Researcher: The target is a flavodoxin from an unclassified Clostridium, with the sequence MMKINVIYYSSTGNTKKMAELIASGAKENGAEVNLFTMDSASENEIKDCDIVLLGSPAMGAENLEETEVEPFIESIEGEVSGKKMILFGSYGWGGGAFMDEWEQRMEDNGAELLEKSVVVKGEPEGEDSDKLVELGRRISK

The starting minibinder is QFTLDDLRRLLYYMNEQRKYFEGKSADEIIKEGLRKLGIDPDAVEVIENEDGSEATLRFKGENGEDVDVKLPAESLNYSDEEIDRFVRKYQ

Computed backbone of the complex, before any changes:
Amino acid sequence: MMKINVIYYSSTGNTKKMAELIASGAKENGAEVNLFTMDSASENEIKDCDIVLLGSPAMGAENLEETEVEPFIESIEGEVSGKKMILFGSYGWGGGAFMDEWEQRMEDNGAELLEKSVVVKGEPEGEDSDKLVELGRRISK
Amino acid sequence: QFTLDDLRRLLYYMNEQRKYFEGKSADEIIKEGLRKLGIDPDAVEVIENEDGSEATLRFKGENGEDVDVKLPAESLNYSDEEIDRFVRKYQ
């Protein structure tokens, strides 16, 4: 049985909704799916799954959040070599460019990014929600 | 009437609160700031560009002229000194 951990940070809930939509899609195929916030997760949640998804919104134009997200990523960077991973997040202003740097960072640490990261402007609705649910279905097959 | 001092106060507010703006558009962020500062949000029109890199704030100046201030999204990350320098460009 496939095990998928989804670990995210969300301040206003947009990235949380993205995580929940992905998880709902993955559960349809019978995967074990566990959601964690970054303040409740550790390297164990990176290691103890077949695929890990990391979610964070943009902070300003291009940065990860500095008090919870950045320390979490730093703490687990040594544990991602060869790990199957997908990144996701929301943005509002700035066009979602933060994701390109985050992708490069994880690849530089050895993560295997399975797909291009998913970014959504604002709250995921309609077509964006459908894409997130379908992502969950796709990775859990 | 929206002034350059109001612009400076707005930019300080936006910088201080930027971690709470997850997924909000430039329009939402700016209008929230105006309301928190006690400024009529209808005094400023917010015009976002297509790729989200920049917003134009349009308001009436002291002589009734249209004033456009182009705010890059990067302005959310400006230090106090950068904010002051930015606002001085429009004086």
């Amino acid at each position: 049985m496939m095990k998928i951990n989804v670990i995210y940070y969300s301040s206003t809930g947009n990235t949380k909704k993205m995580a929940e939509l992905i998880a709902s899609g993955a559960k349809e195929n019978g995967a074990e799916v566990n959601l964690f916030t970054m303040d409740s997760a550790s390297e164990n949640e990176i290691k103890d799954c077949d695929i890990v998804l990391l979610g964070s919104p943009a902070m300003g134009a291009e940065n990860l959040e500095e008090t919870e997200v950045e320390p979490f990523i730093e703490s687990i960077e040594g544990e991602v070599s060869g790990k199957k991973m997908i990144l996701f997040g929301s943005y509002g202003w700035g066009g979602g460019a933060f994701m390109d740097e985050w992708e490069q960072r994880m690849e530089d640490n050895g993560a295997e990014l399975l797909e291009k990261s998913v970014v959504v402007k604002g709250e995921p609705e309609g077509e964006d929600s459908d894409k997130l649910v379908e992502l969950g279905r796709r990775i859990s097959k | 009437q929206f002034t350059l001092d109001d612009l400076r106060r707005l930019l300080y507010y936006m910088n201080e609160q930027r971690k709470y703006f997850e997924g909000k558009s430039a329009d939402e962020i700016i209008k929230e700031g105006l309301r928190k500062l006690g400024i009529d949000p209808d005094a400023v029109e917010v015009i976002e560009n297509e790729d989200g890199s920049e917003a134009t704030l349009r308001f009436k100046g002291e002589n009734g002229e249209d004033v456009d201030v182009k705010l890059p999204a990067e302005s959310l990350n400006y230090s106090d000194e950068e904010i002051d320098r930015f606002v001085r460009k429009y004086q």

Modeller: All structures and effects on binding here are predicted by a model, not measured in a laboratory.

Researcher: The first mutant is Glu22Ala, in a binder loop. What does the glutamate touch?

Modeller: The starting design has no reliable placement on the target, so no contacts can be assigned. The mutant is expected to be a weaker binder and has no clear placement either, so we keep the start as the working design.

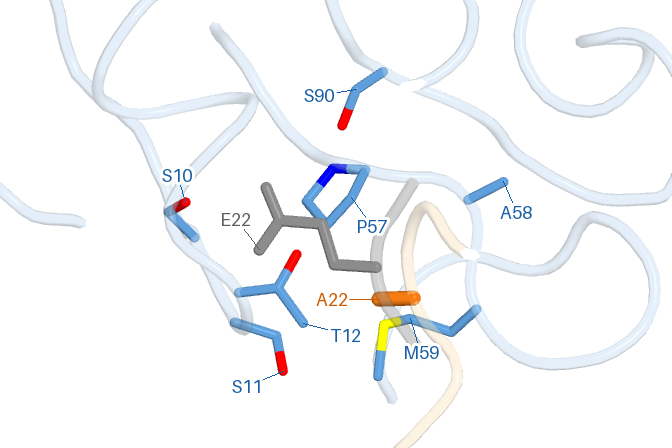
Glu22Ala near target Ser11, Thr12 and Pro57, with the old side chain gray, the new one orange and target residues blue. Throughout, dashed lines are the polar contacts of just the one model drawn; the text goes by what most predictions agree on, which may be fewer bonds.

Researcher: What about Ile30Trp with Leu76Trp, in the binder's second and third helices?

Modeller: Neither original residue has a known partner. Together the swaps are predicted to destabilize the complex. The added bulk brings no definite docking position, and both are dropped.

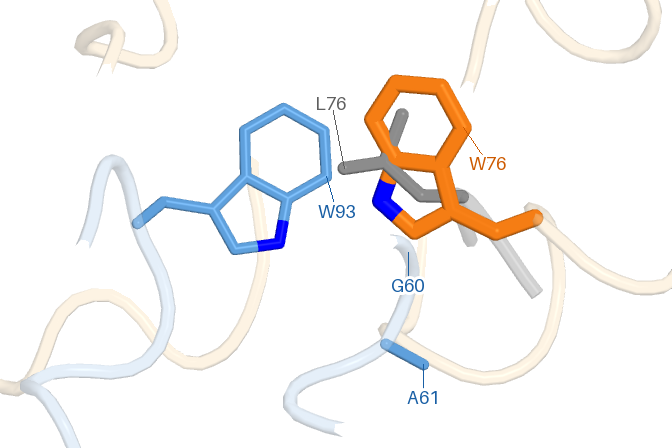
Leu76Trp with target Gly60, Ala61 and Trp93.

Researcher: And Ala26Val, in the second helix?

Modeller: Ala26's contacts are also unknown. Valine is expected to reduce affinity, with no dependable interface to explain why. Alanine stays.

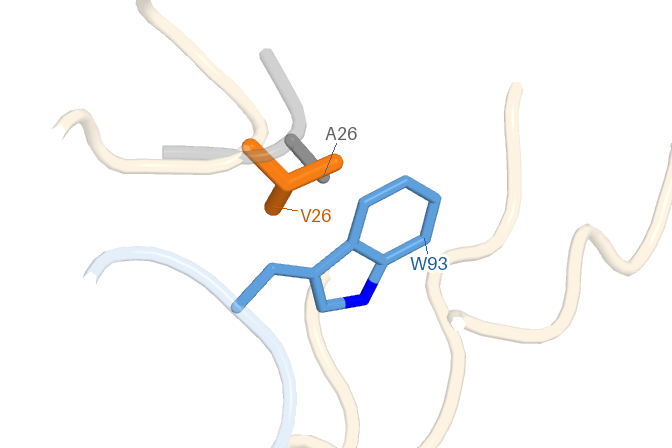
Ala26Val with target Trp93.

Researcher: Suppose Lys19Met, in the first helix, comes with Glu22Gln.

Modeller: That removes two charges with no established partners. This mutant is predicted to bind more weakly and is set aside. Its position remains uncertain, and neither swap can be blamed alone.

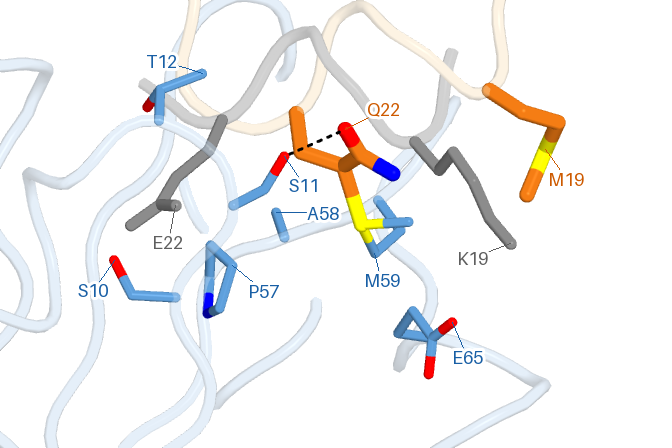
Glu22Gln and Lys19Met with target residues including Ser11, Thr12, Met59 and Glu65.

Researcher: How does Glu22Leu fare alongside Glu48Tyr, in the first strand?

Modeller: Neither glutamate has an assignable contact. The prediction is a weaker binder, still without a settled position, so both remain. Every mutant lacking Glu22 has fared poorly, though only alanine tests that position alone.

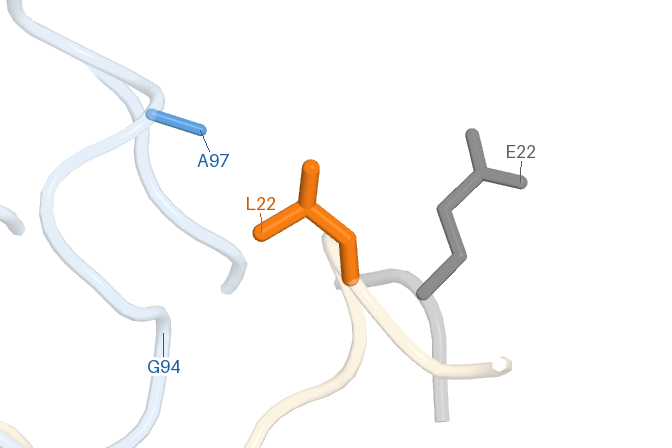
Glu22Leu with target Gly94 and Ala97, the old binder overlaid on the new pose.

Researcher: What of Ala73Ile, in the third helix?

Modeller: Ala73 has no identifiable partner. Isoleucine is expected to reduce affinity, and no trustworthy interface offers a reason. The working design is still the start.

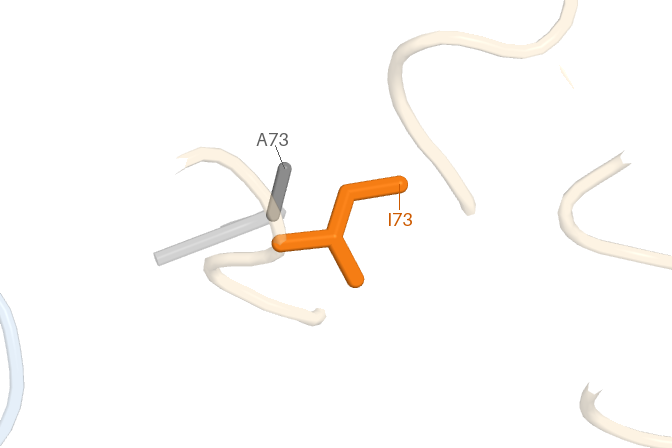
Ala73Ile, the old binder overlaid on the new pose, with no target residue close enough to draw.

Researcher: Next is Gly23Asp, in the loop after the first helix.

Modeller: Glycine has no side chain and no known contacts here. The mutant is predicted to bind far more tightly and becomes the working design. It docks convincingly: Asp23 hydrogen-bonds to target Thr12, Asn14 and Ser90, rests against those and Pro57 and Tyr91, and makes a backbone hydrogen bond with Ala58. In flavodoxins, the loop around Thr12 normally holds the flavin cofactor's phosphate. A carboxylate probably suits the same hydrogen-bond donors and anchors the binder.

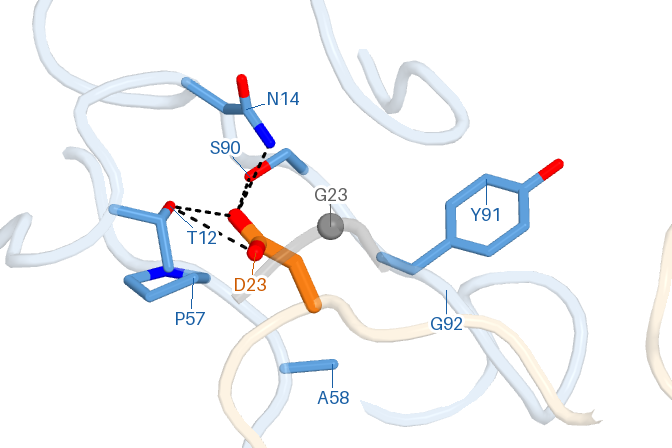
Gly23Asp with target residues including Thr12, Asn14, Ala58 and Ser90.

Researcher: With that in place, what does Ala73Tyr do?

Modeller: Ala73 now touches target Trp93. Tyrosine is predicted to stabilize the complex, and we carry it forward. It keeps that contact and also reaches target Ala61, Glu62 and Gly94, so its broad ring likely bridges two target loops. Isoleucine, tried before the binder had a settled position, is not a direct comparison.

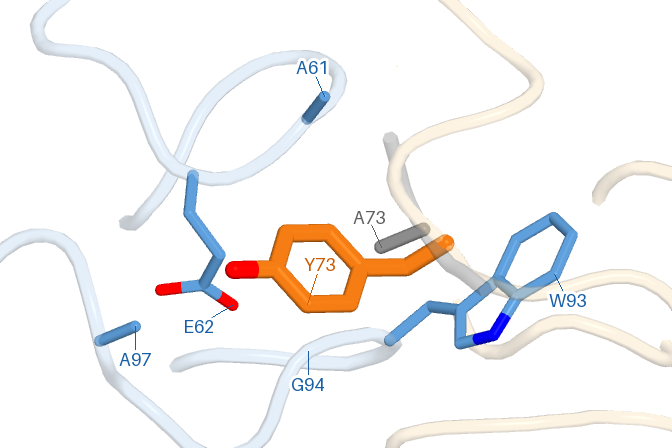
Ala73Tyr with target Ala61, Glu62, Trp93, Gly94 and Ala97.

Researcher: And Gly52Ile, in another binder loop?

Modeller: Gly52 shares a backbone hydrogen bond with target Gly94. Predicted affinity is essentially unchanged, so glycine stays. Isoleucine makes no lasting contact, but binder Glu50 gains a salt bridge to target Lys121, and binder Ser53 gains hydrogen bonds to Trp93. These may offset the loss.

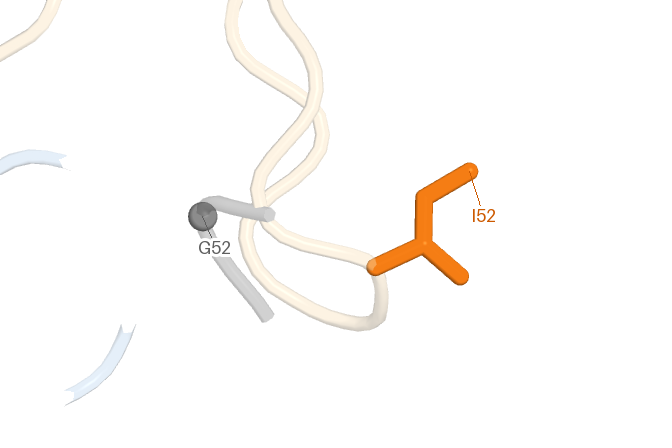
Gly52Ile, the old binder overlaid on the new pose, with no target residue near enough to show.

Researcher: What happens with Glu48Phe?

Modeller: Glu48 forms a salt bridge with target Lys121. The mutant is expected to be a weaker binder and is not kept. Phenylalanine finds no steady partner, and binder Gly52 loses its bond to Gly94, although Ser53 gains one to Trp93. Losing the charge pair is a likely cause.

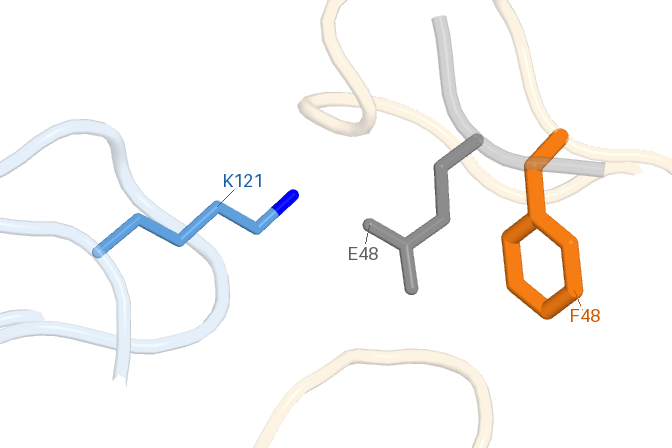
Glu48Phe with target Lys121.

Researcher: How about Tyr73Ser?

Modeller: The tyrosine lies against target Ala61, Glu62, Trp93 and Gly94. Serine is predicted to destabilize the complex severely, so tyrosine stays. Of those partners, serine retains only Trp93. Binder Ser53 picks up contacts with Trp93 and Gly94, but they apparently cannot replace the ring's coverage.

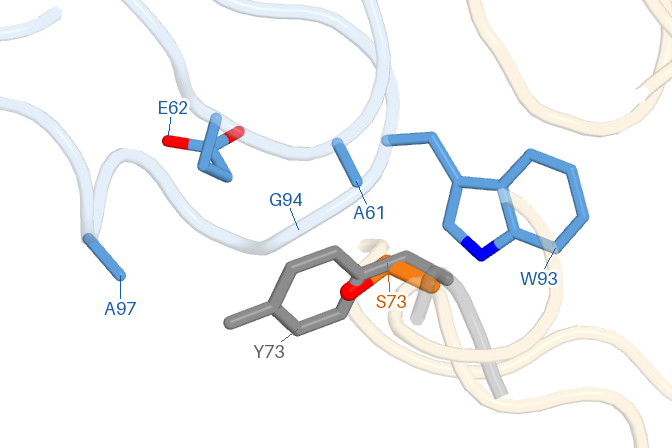
Tyr73Ser with target Ala61, Glu62, Trp93, Gly94 and Ala97.

Researcher: Then Ser53Asn, in the loop beside Gly52?

Modeller: Ser53 only grazes target Trp93. No real change in affinity is expected, and we keep serine. Asparagine merely brushes Trp93 and Gly94, suggesting that neither side chain contributes much.

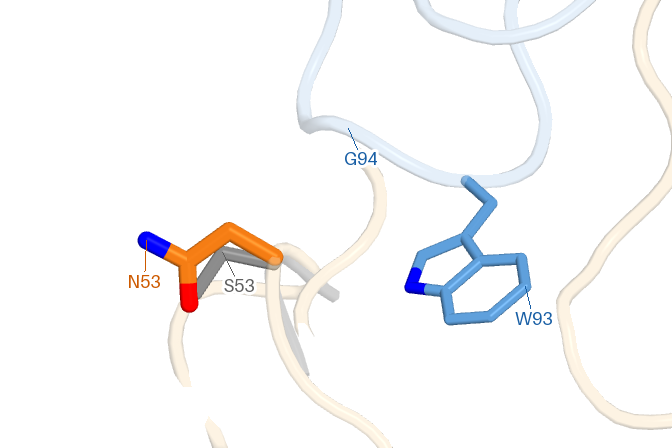
Ser53Asn with target Trp93 and Gly94.

Researcher: What does Asp23Gly do to the working design?

Modeller: It removes the carboxylate bonded to target Thr12, Asn14 and Ser90. The mutant is expected to be a much weaker binder, and its placement becomes uncertain again. Even with Tyr73 present, docking seems to depend on Asp23, which stays.

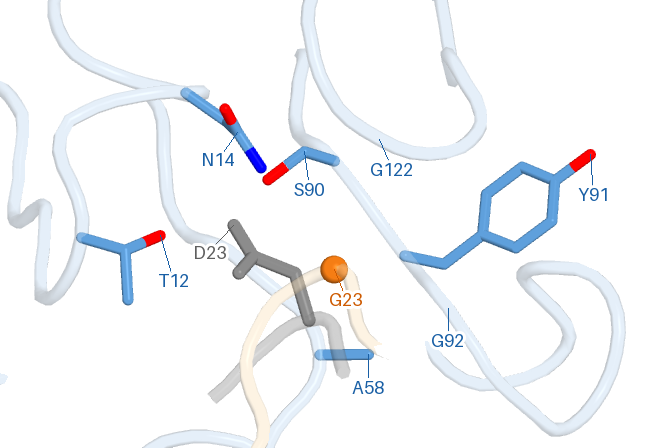
Asp23Gly with target residues including Thr12, Asn14, Ser90 and Tyr91.

Researcher: Consider Gly52Asp together with Leu57Ile, in the second strand.

Modeller: Gly52 has its backbone bond to target Gly94, while Leu57 has no regular target contact. The pair is expected to enhance affinity, and both enter the working design. Asp52 keeps the backbone bond, hydrogen-bonds to target Tyr91, forms a salt bridge with Lys121 and nestles against both. Ile57 makes no steady contact. An acid beside the lysine is a plausible explanation, but neither swap is tested alone.

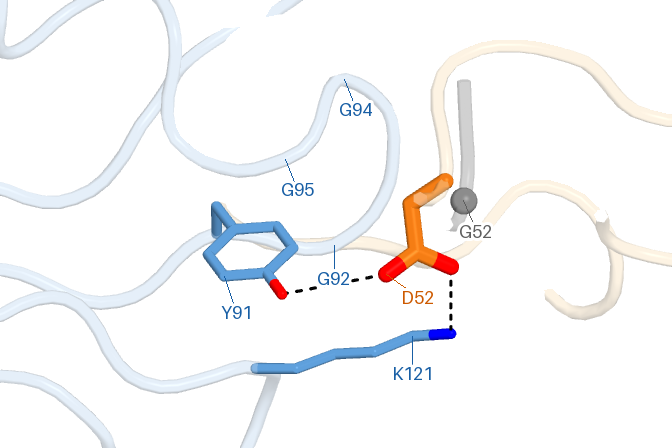
Gly52Asp with target residues including Tyr91, Gly94 and Lys121.

Researcher: What if Ile29Leu, in the second helix, accompanies Tyr73Ser?

Modeller: Ile29 just skims target Trp93, and Tyr73 spans Ala61, Glu62, Trp93 and Gly94. This mutant is predicted to bind far more weakly and is dropped. Leu29 sits more fully against Trp93, but Ser73 touches only that residue, and binder Met14 loses contact with it. Given the earlier result for Tyr73Ser alone, the missing ring is probably the main cause.

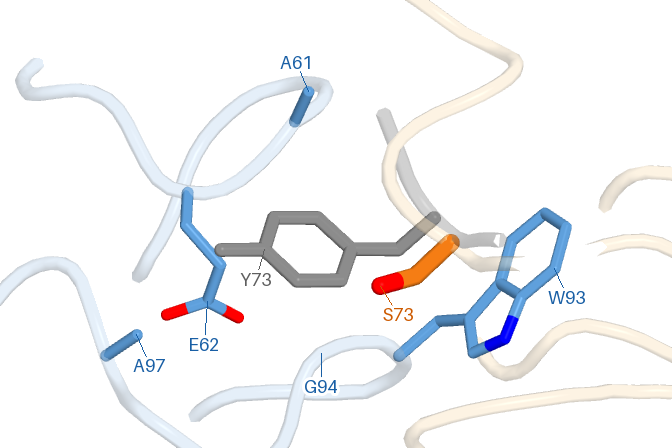
Tyr73Ser beside target Ala61, Glu62, Trp93 and Gly94.

Researcher: And Asp23Gly now that Asp52 and Ile57 are present?

Modeller: Asp23 still bonds to target Thr12, Asn14 and Ser90. Removing it is expected to reduce affinity sharply, so it stays. This time the binder docks, but Gly23 only brushes target Asn14, Tyr91, Gly92 and Gly122. Binder Glu22 trades its bond to Ser11 for bonds to Ser10 and Thr12, and binder Arg18 leans on Gly60. Binder Phe21 and Asp52 lose their hydrogen bonds to Gly60 and Tyr91, respectively. The rearrangement seems a poor substitute for the anchor.

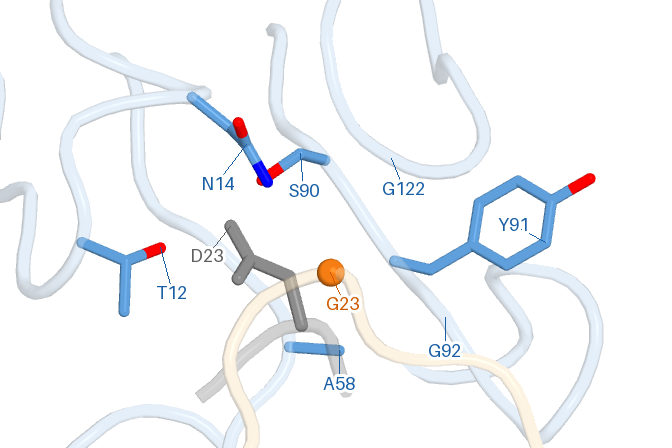
Asp23Gly beside target residues including Asn14, Tyr91, Gly92 and Gly122.

Researcher: What about Ala55Asp, in the second strand?

Modeller: Ala55 rests on target Trp93. Aspartate is predicted to destabilize the complex, so alanine remains. Asp55 hydrogen-bonds to Trp93 and binder Ile29 moves against it, but binder Asp52 loses its contacts with Tyr91 and its backbone bond to Gly94. A charge beside this ring, and near another acid, may cost more than the new bond returns.

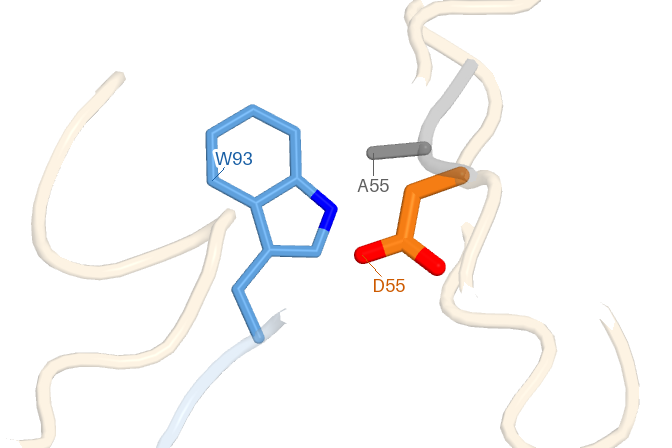
Ala55Asp with target Trp93.

Researcher: Which design comes out best overall?

Modeller: The one carrying Gly23Asp, Gly52Asp, Leu57Ile and Ala73Tyr. It is predicted to bind far more tightly than the start, with a confidently modelled interface. Its sequence is QFTLDDLRRLLYYMNEQRKYFEDKSADEIIKEGLRKLGIDPDAVEVIENEDDSEATIRFKGENGEDVDVKLPYESLNYSDEEIDRFVRKYQ

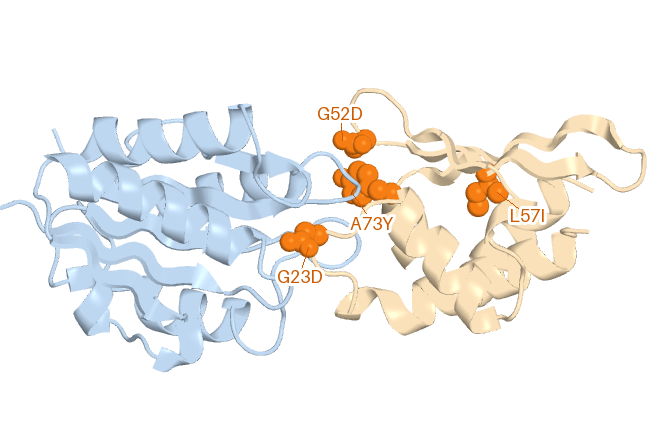
The final complex, with the target pale blue, the binder pale orange and side chains that differ from the start as orange spheres.

Researcher: So what does this target want from a binder?

Modeller: Above all, the predictions favor aspartate at binder position 23, bonded to target Thr12, Asn14 and Ser90. Beside it, Glu22 hydrogen-bonds to target Ser11 and Thr12, while the backbones of binder Arg18 and Phe21 bond to target Gly60.

They also favor nonpolar packing around target Trp93, supplied by binder Met14, Ala26, Ala55, Leu71, Tyr73 and Leu76. Position 73 does best with a large aromatic side chain that also reaches target Ala61 and Glu62. Near target Lys121, they favor an acid at binder position 48 and probably at 52, whose benefit is not separated from that of Leu57Ile.

The swaps to avoid, on these predictions, are those that remove the carboxylate at 23, shrink the ring at 73, replace the acid at 48 with a hydrophobic ring, or put an acid against Trp93 at 55.